# Binder contacts with immunity protein 8 of a polymorphic toxin system

The target is immunity protein 8 of a polymorphic toxin system from Pseudomonadota, or possibly one domain of it. The starting design is a 93-residue minibinder.

Target sequence: MNLHLCIGLTDKLGSDNFELYVCTPEWLNKAIWEPRWGRHLLIVREYDLLLIEEFIRSYIEKCDGQDWNAIVAKLARMFAWEFEDYQA

Starting binder: SNKLKVVFKKMTLKEFKKEIKKISLKDAEEIEKIIETRLENVRRLIKGLPPEPNGQNSVPGLPALNKMPPKKIEKEILKWLKVIKKEVKRKKQ

Structure prediction before any mutation:
Amino acid sequence: MNLHLCIGLTDKLGSDNFELYVCTPEWLNKAIWEPRWGRHLLIVREYDLLLIEEFIRSYIEKCDGQDWNAIVAKLARMFAWEFEDYQA
Amino acid sequence: SNKLKVVFKKMTLKEFKKEIKKISLKDAEEIEKIIETRLENVRRLIKGLPPEPNGQNSVPGLPALNKMPPKKIEKEILKWLKVIKKEVKRKKQ
Repeated sequence: MNLHLCIGLTDKLGSDNFELYVCTPEWLNKAIWEPRWGRHLLIVREYDLLLIEEFIRSYIEKCDGQDWNAIVAKLARMFAWEFEDYQA
Repeated sequence: SNKLKVVFKKMTLKEFKKEIKKISLKDAEEIEKIIETRLENVRRLIKGLPPEPNGQNSVPGLPALNKMPPKKIEKEILKWLKVIKKEVKRKKQ
């Protein structure tokens, strides 16, 4: 399951785009036949959207910094940031 | 301290058009600026220049830069920009 996230500062109207791939151990067992990196993956027992969203919000609350670049460095550990491939 | 917000739902252009009618002129002008900034960043990418993201580069529903070619993204941004500019003009009367 692919989640699209728009994440920004609470006091501003704008955001950046991020993605997260949510899967179950059952899905992984059936779908994975070759090695693959587990980047930007959230593994859940079941697709409970309320719990998934609460878990995501809990992590986002920990992503602090002096400016957006510092914040996004923490967000990009877990979420696929739309600008990540355009950085030096 | 910097508090963050997250929006999980993408808007369609049709939904965006409805939602911007409900907001203040001040907020509509800010959304116009955000979309203009995104256009500038996409045009930098098309020219082979690095973008300058600042957390104010999108509104929910605009296509992500890692999901389609930059020229196709530019076309979509221009549609949304036309919509917000028309609404800003209407609110100014």

The site spans the target's strand around Cys6 and Gly8, the segment from Thr10 to Glu19, a helical face including Ile60 and Ile71, and a loop bearing Glu82, Phe83 and Tyr86. The binder meets it with its first strand, second helix and a long loop.

All structures and binding effects here come from computation; none is measured in a laboratory. Each candidate carries mutations to the incumbent, the best binder so far, and is compared with it.

## The first strand and second helix

The binder with lysine 3 to arginine should bind about as avidly as the incumbent. This strand position loses its packing on target Thr10 but keeps its backbone hydrogen bonds there, which suggests that the main chain matters most. Lysine stays.

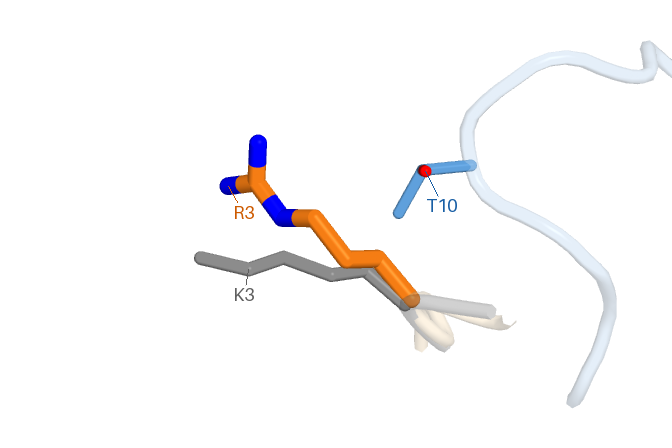
Lysine 3 to arginine beside Thr10, with the old side chain gray, the new one orange and target residues blue. Only one of the repeated predictions is pictured each time, with dashes for its possible hydrogen bonds; the text follows the consensus of the predictions, so the two can differ.

In this model, leucine 45 to lysine, asparagine 54 to serine and proline 63 to alanine appear to leave the binder far worse at binding. Helix position 45 still rests on target Tyr86, and both loop positions remain peripheral. Binder Pro53 and Pro60 lose packing on target Phe83 and Cys6, so the loop may shift, though no single mutation can be blamed.

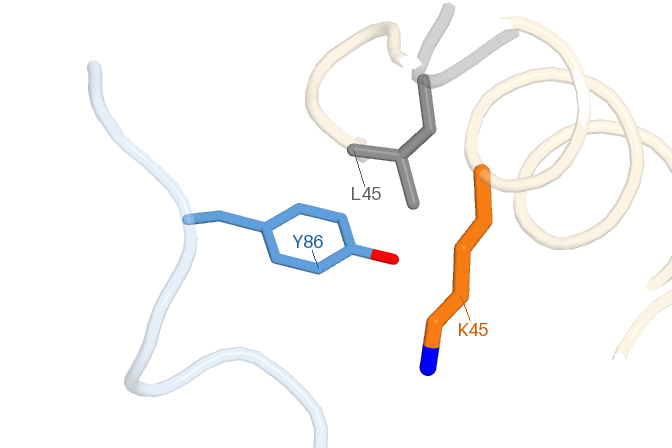
Leucine 45 to lysine beside target Tyr86.

Carrying leucine 4 to alanine, the design is probably a stronger binder, and it becomes the incumbent. Leucine packs among target Ile7, Leu9, Ile60 and Ile71, whereas alanine only grazes this hydrophobic patch. Binder Ser1 and Asn2 form new hydrogen bonds to the target backbone at Gly65 and Gly65–Gln66, respectively. The smaller side chain may let the strand's tip settle closer.

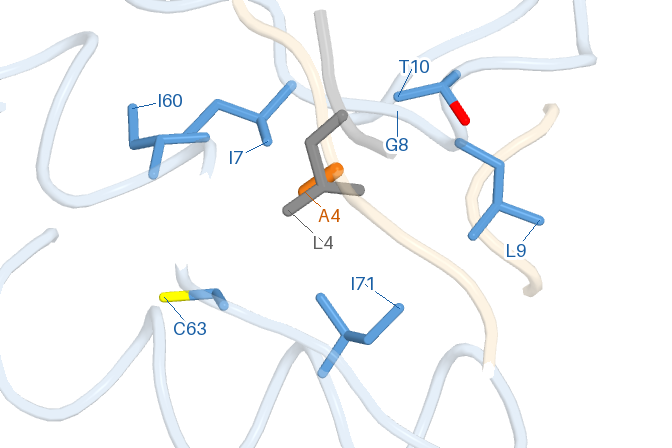
Leucine 4 to alanine among target Ile7, Leu9, Ile60 and Ile71.

Taken together, lysine 3 to proline, lysine 5 to serine and valine 7 to isoleucine appear to disfavor binding. The strand stays paired, but Pro3 loses a hydrogen bond to target Thr10. Ser5 reaches neither target Leu9 nor the backbone of Lys12, both contacted by lysine. Any of these losses could contribute.

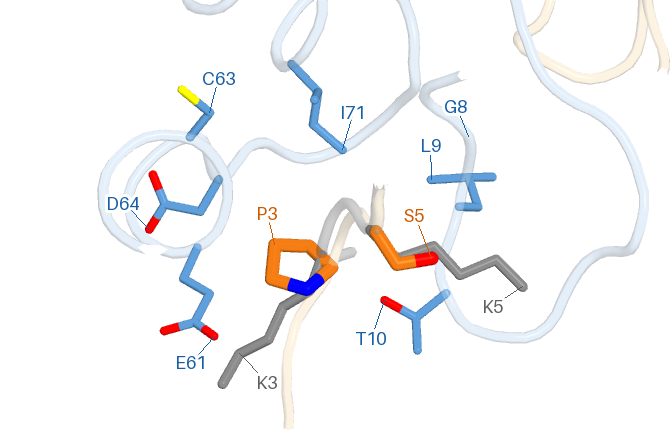
Lysine 5 to serine and lysine 3 to proline near target Gly8, Leu9 and Thr10.

## The long loop and its neighbors

The binder with serine 58 to leucine should bind much less avidly than the incumbent. Leucine keeps the backbone bonds to target Ser15 and adds packing from Ser15 to Asn17 and on Cys6. However, serine's hydrogen bond to target Asn17 disappears, as does that between binder Asn57 and target Asp16. A bulky side chain seems poorly suited to this polar spot.

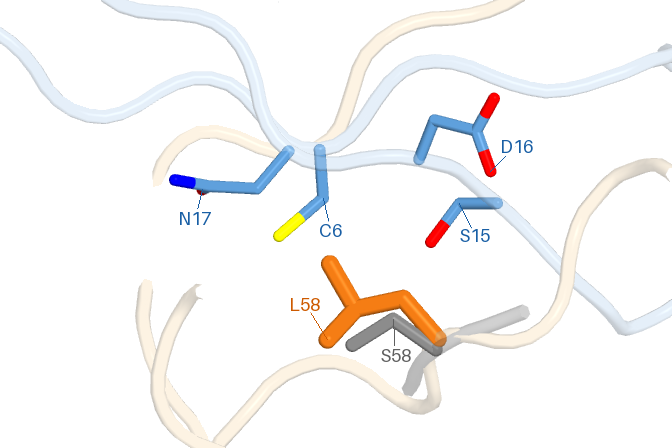
Serine 58 to leucine beside target Cys6, Ser15, Asp16 and Asn17.

Proline 50 to arginine appears to leave modelled binding no better or worse. Proline merely brushes target Tyr86, and arginine extends that light contact to Gln87 and Ala88 without forming a firm interaction. Proline is retained.

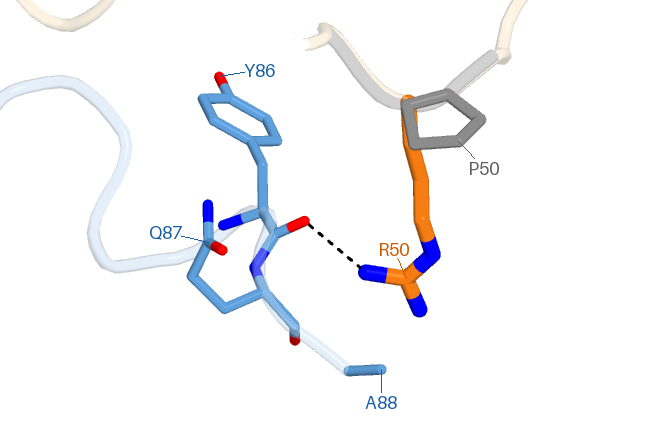
Proline 50 to arginine near target Tyr86, Gln87 and Ala88.

Carrying arginine 38 to glutamine, glutamine 56 to valine and serine 58 to aspartate, the candidate is probably a far weaker binder. It cannot be placed reliably on the target, so its contacts are unknown. The original residues supply a salt bridge to target Glu82 and hydrogen bonds to Gly14, Ser15 and Asn17, and disturbing them together may be too costly.

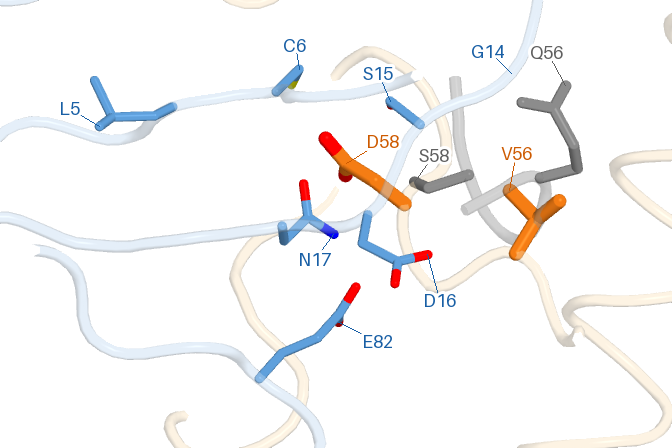
Serine 58 to aspartate and glutamine 56 to valine, laid onto the earlier pose near target Gly14 to Asn17.

As a group, aspartate 27 to valine, leucine 45 to isoleucine and asparagine 57 to aspartate appear to favor binding, and all enter the incumbent. The contacts do not explain why. Val27 makes less contact with target Leu13, and Ile45 still packs on Tyr86. Asp57 stays on target Phe83 but loses hydrogen bonds to Ser15 and Asp16, and sits near the like charges of Asp16 and Glu82. Binder Asn66 gains packing on Glu82, while Ser58 loses its bond to Asn17.

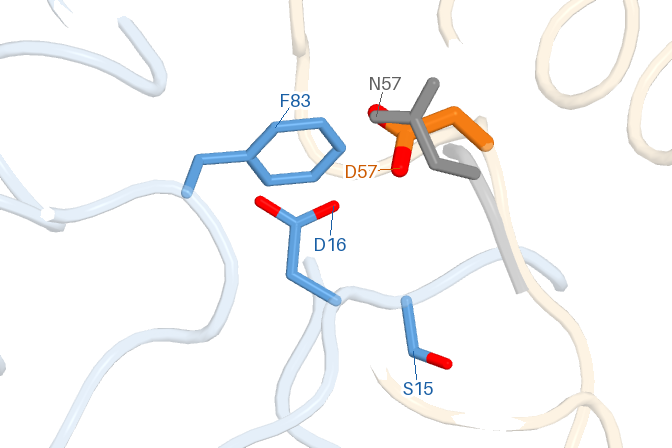
Asparagine 57 to aspartate beside target Ser15, Asp16 and Phe83.

## Strand and helix side chains

The binder with lysine 5 to tyrosine, serine 58 to aspartate and lysine 67 to phenylalanine should bind less avidly than the incumbent. Tyr5 hydrogen-bonds to the target backbone at Gly14 instead of Lys12, and Asp58 bonds to Asn17. Phe67 cannot reproduce lysine's salt bridge to target Glu19. Binder Ile34 and Gln56 also leave target Gly14, so several causes are plausible.

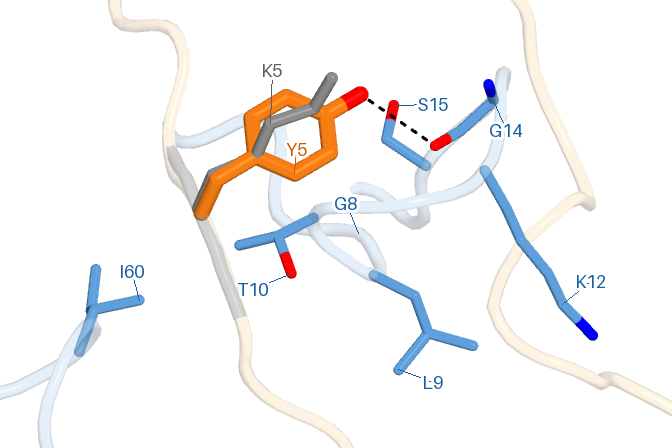
Lysine 5 to tyrosine near target Gly8, Leu9, Thr10, Lys12 and Gly14.

In this model, arginine 38 to lysine appears to make little difference to binding. Either side chain bridges from the helix to target Glu82, suggesting that positive charge suffices. Small gains in the loop accompany the loss of the salt bridge between binder Lys67 and target Glu19. Arginine remains.

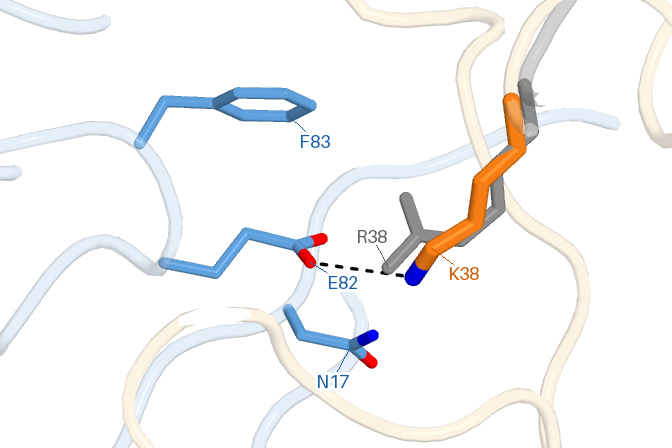
Arginine 38 to lysine near target Asn17, Glu82 and Phe83.

Carrying lysine 5 to isoleucine, the design is probably a much weaker binder. Backbone pairing with target Gly8 survives, but packing on Leu9 and the hydrogen bond to the Lys12 backbone do not. Lysine's long chain and terminal amine seem to do work that a short, branched hydrocarbon cannot.

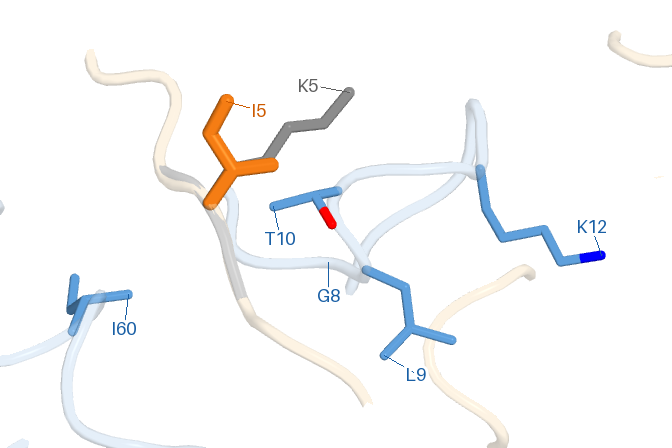
Lysine 5 to isoleucine near target Gly8, Leu9, Thr10 and Lys12.

Taken on its own, alanine 4 to glutamate appears to disfavor binding strongly. Glu4 gains a backbone hydrogen bond to target Thr10, but binder Asn2 loses its bonds to Gly65 and Gln66, and binder Val6 leaves target Leu5. A larger, charged residue by the hydrophobic patch probably displaces the strand.

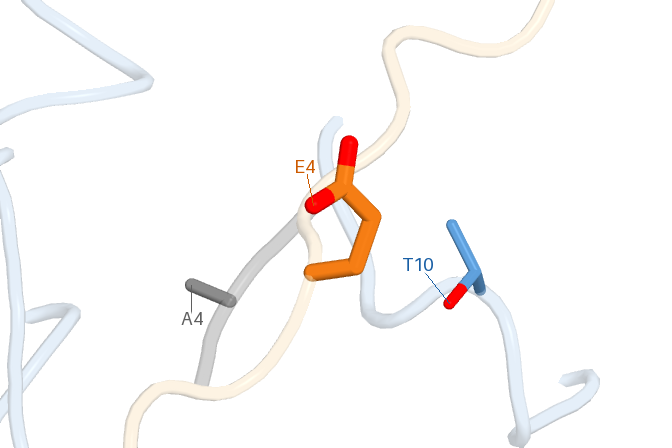
Alanine 4 to glutamate beside target Thr10, with the old binder laid onto the new pose.

The binder with lysine 5 to glutamine, glycine 55 to valine and serine 58 to glutamine should bind far less avidly than the incumbent. Gln5 bonds to the target backbone at Leu9 rather than Lys12. Val55 loses glycine's backbone bond to target Ser15, perhaps because valine permits fewer loop conformations, and binder Pro53 leaves Trp81 and Phe83. Gln58 adds contacts from target Ser15 to Asn17, apparently without compensating.

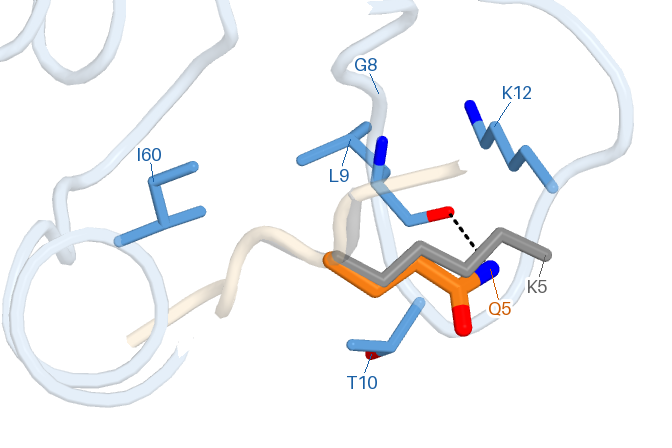
Lysine 5 to glutamine near target Gly8, Leu9, Thr10 and Lys12.

Isoleucine 34 to glutamate appears to leave the modelled binder much worse at binding. Isoleucine packs from the helix onto target Leu13 and Gly14. Glutamate keeps the Leu13 contact and hydrogen-bonds to the Gly14 backbone, but binder Gln56 loses its hold on Gly14 and Ser58 loses a bond to Ser15. The carboxylate may disrupt the loop's own interactions there.

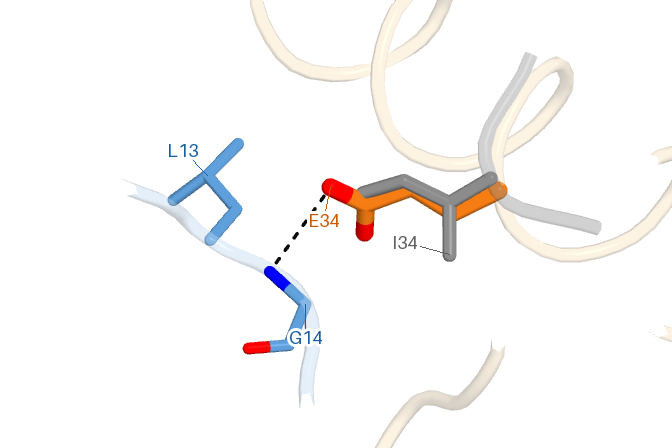
Isoleucine 34 to glutamate beside target Leu13 and Gly14.

## The loop and the strand's ends

Carrying arginine 38 to lysine, serine 58 to leucine and leucine 62 to valine, the candidate is probably a far weaker binder. Lys38 keeps the bridge to target Glu82, and position 62 still only skims Asn17. Leu58 loses the backbone bonds to target Ser15. Leucine is the likeliest cause, since it is unfavorable alone in an earlier incumbent, whereas Lys38 alone is neutral.

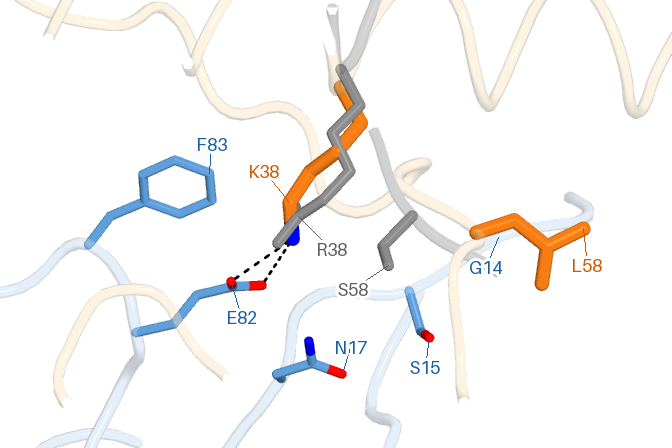
Serine 58 to leucine and arginine 38 to lysine near target Gly14, Ser15, Glu82 and Phe83.

Together, valine 7 to threonine, leucine 62 to lysine and alanine 64 to valine appear to disfavor binding strongly. Their own contacts hardly change: position 7 pairs with target Cys6, and the others lie by Asn17. Binder Leu65 loses its hydrogen bond to target Glu82 and Asn66 its packing there, hinting at an indirect effect on the loop.

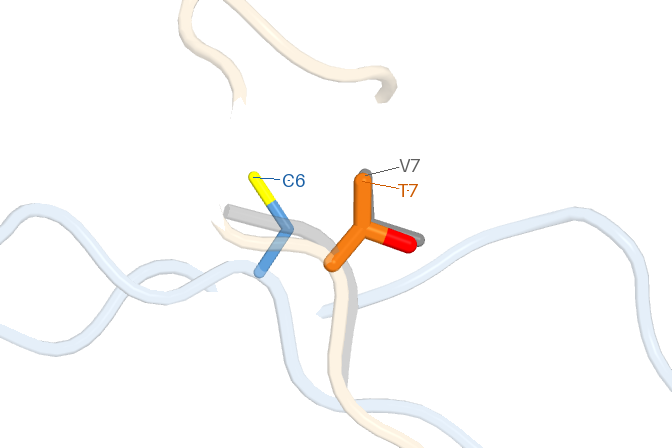
Valine 7 to threonine beside target Cys6.

The binder with asparagine 66 to glycine should bind about as avidly as the incumbent. This loop position gives up its packing on target Glu82, while binder Leu65 gains contact with Tyr86. Asparagine seems dispensable, but it stays.

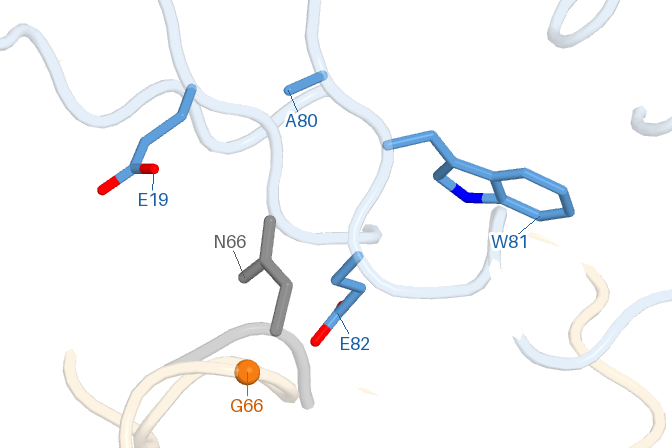
Asparagine 66 to glycine near target Glu19, Ala80, Trp81 and Glu82.

In this model, valine 7 to proline appears to leave the binder worse at binding. Proline packs on target Leu5, but it has no amide hydrogen, and the backbone pairing with Cys6 is lost. Binder Lys5 and Val6 also lose packing, consistent with a loosened strand.

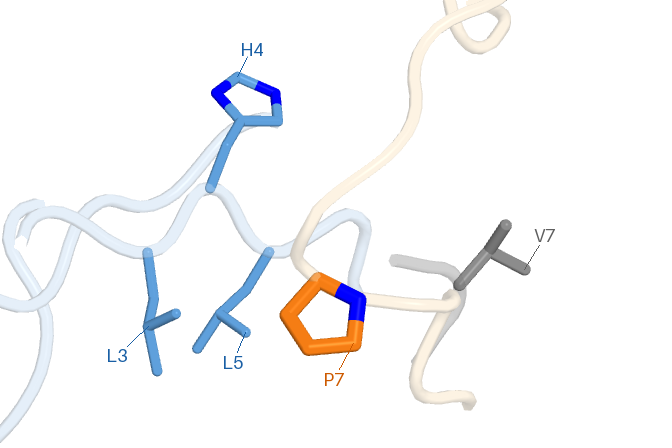
Valine 7 to proline near target Leu3, His4 and Leu5, with the old binder laid onto the new pose.

Carrying serine 1 to asparagine, alanine 4 to glutamate and proline 70 to alanine, the design is probably a much weaker binder. Asn1 loses serine's hydrogen bonds to target Asp64 and Gly65, and Ala70 loses a faint contact with Tyr86. Glu4 packs on target Leu9 and Ile71, but binder Asn2 again detaches from Gly65 and Gln66. Glutamate's effect alone could account for this result.

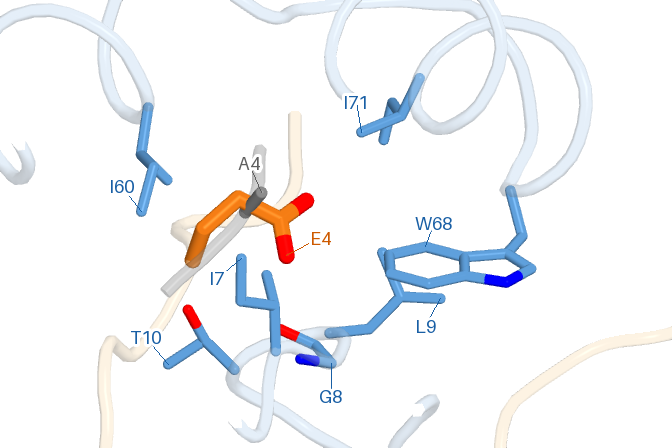
Alanine 4 to glutamate among target Ile7, Leu9, Thr10, Ile60 and Ile71.

## The interface as a whole

The best design carries leucine 4 to alanine, aspartate 27 to valine, leucine 45 to isoleucine and asparagine 57 to aspartate. It is predicted to bind far better than the starting design, with a confidently modelled interface.

Final binder: SNKAKVVFKKMTLKEFKKEIKKISLKVAEEIEKIIETRLENVRRIIKGLPPEPNGQDSVPGLPALNKMPPKKIEKEILKWLKVIKKEVKRKKQ

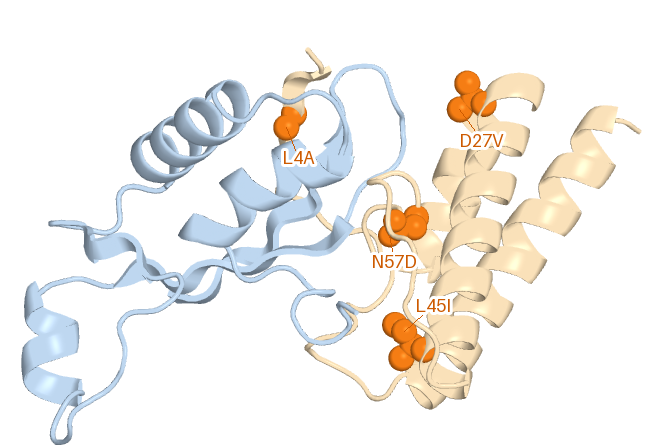
The final complex, with the target pale blue, the binder pale orange and side chains that differ from the start as orange spheres.

The predictions favor a binder strand whose positions 3, 5 and 7 pair with target Thr10, Gly8 and Cys6. Position 4 does best as small, uncharged alanine, and position 5 as lysine reaching the target's Lys12 backbone. Binder Val6 and Phe8 cover hydrophobic surface around target Leu5, although neither is tested by mutation.

In the helix, the predictions favor hydrophobic Ile34 against target Leu13 and Gly14, and are equally content with arginine or lysine at position 38 facing Glu82. In the loop, they favor small Ser58 against target Ser15; the evidence for keeping Gly55 and Gln56 comes only from combined mutations. Binder positions 3, 50 and 66 each tolerate a substitution.

They argue against glutamate at binder positions 4 and 34, isoleucine at 5, proline at 7 and bulk at 58. Added contacts are not expected to help when they cost the hydrogen bonds that seat the strand and loop.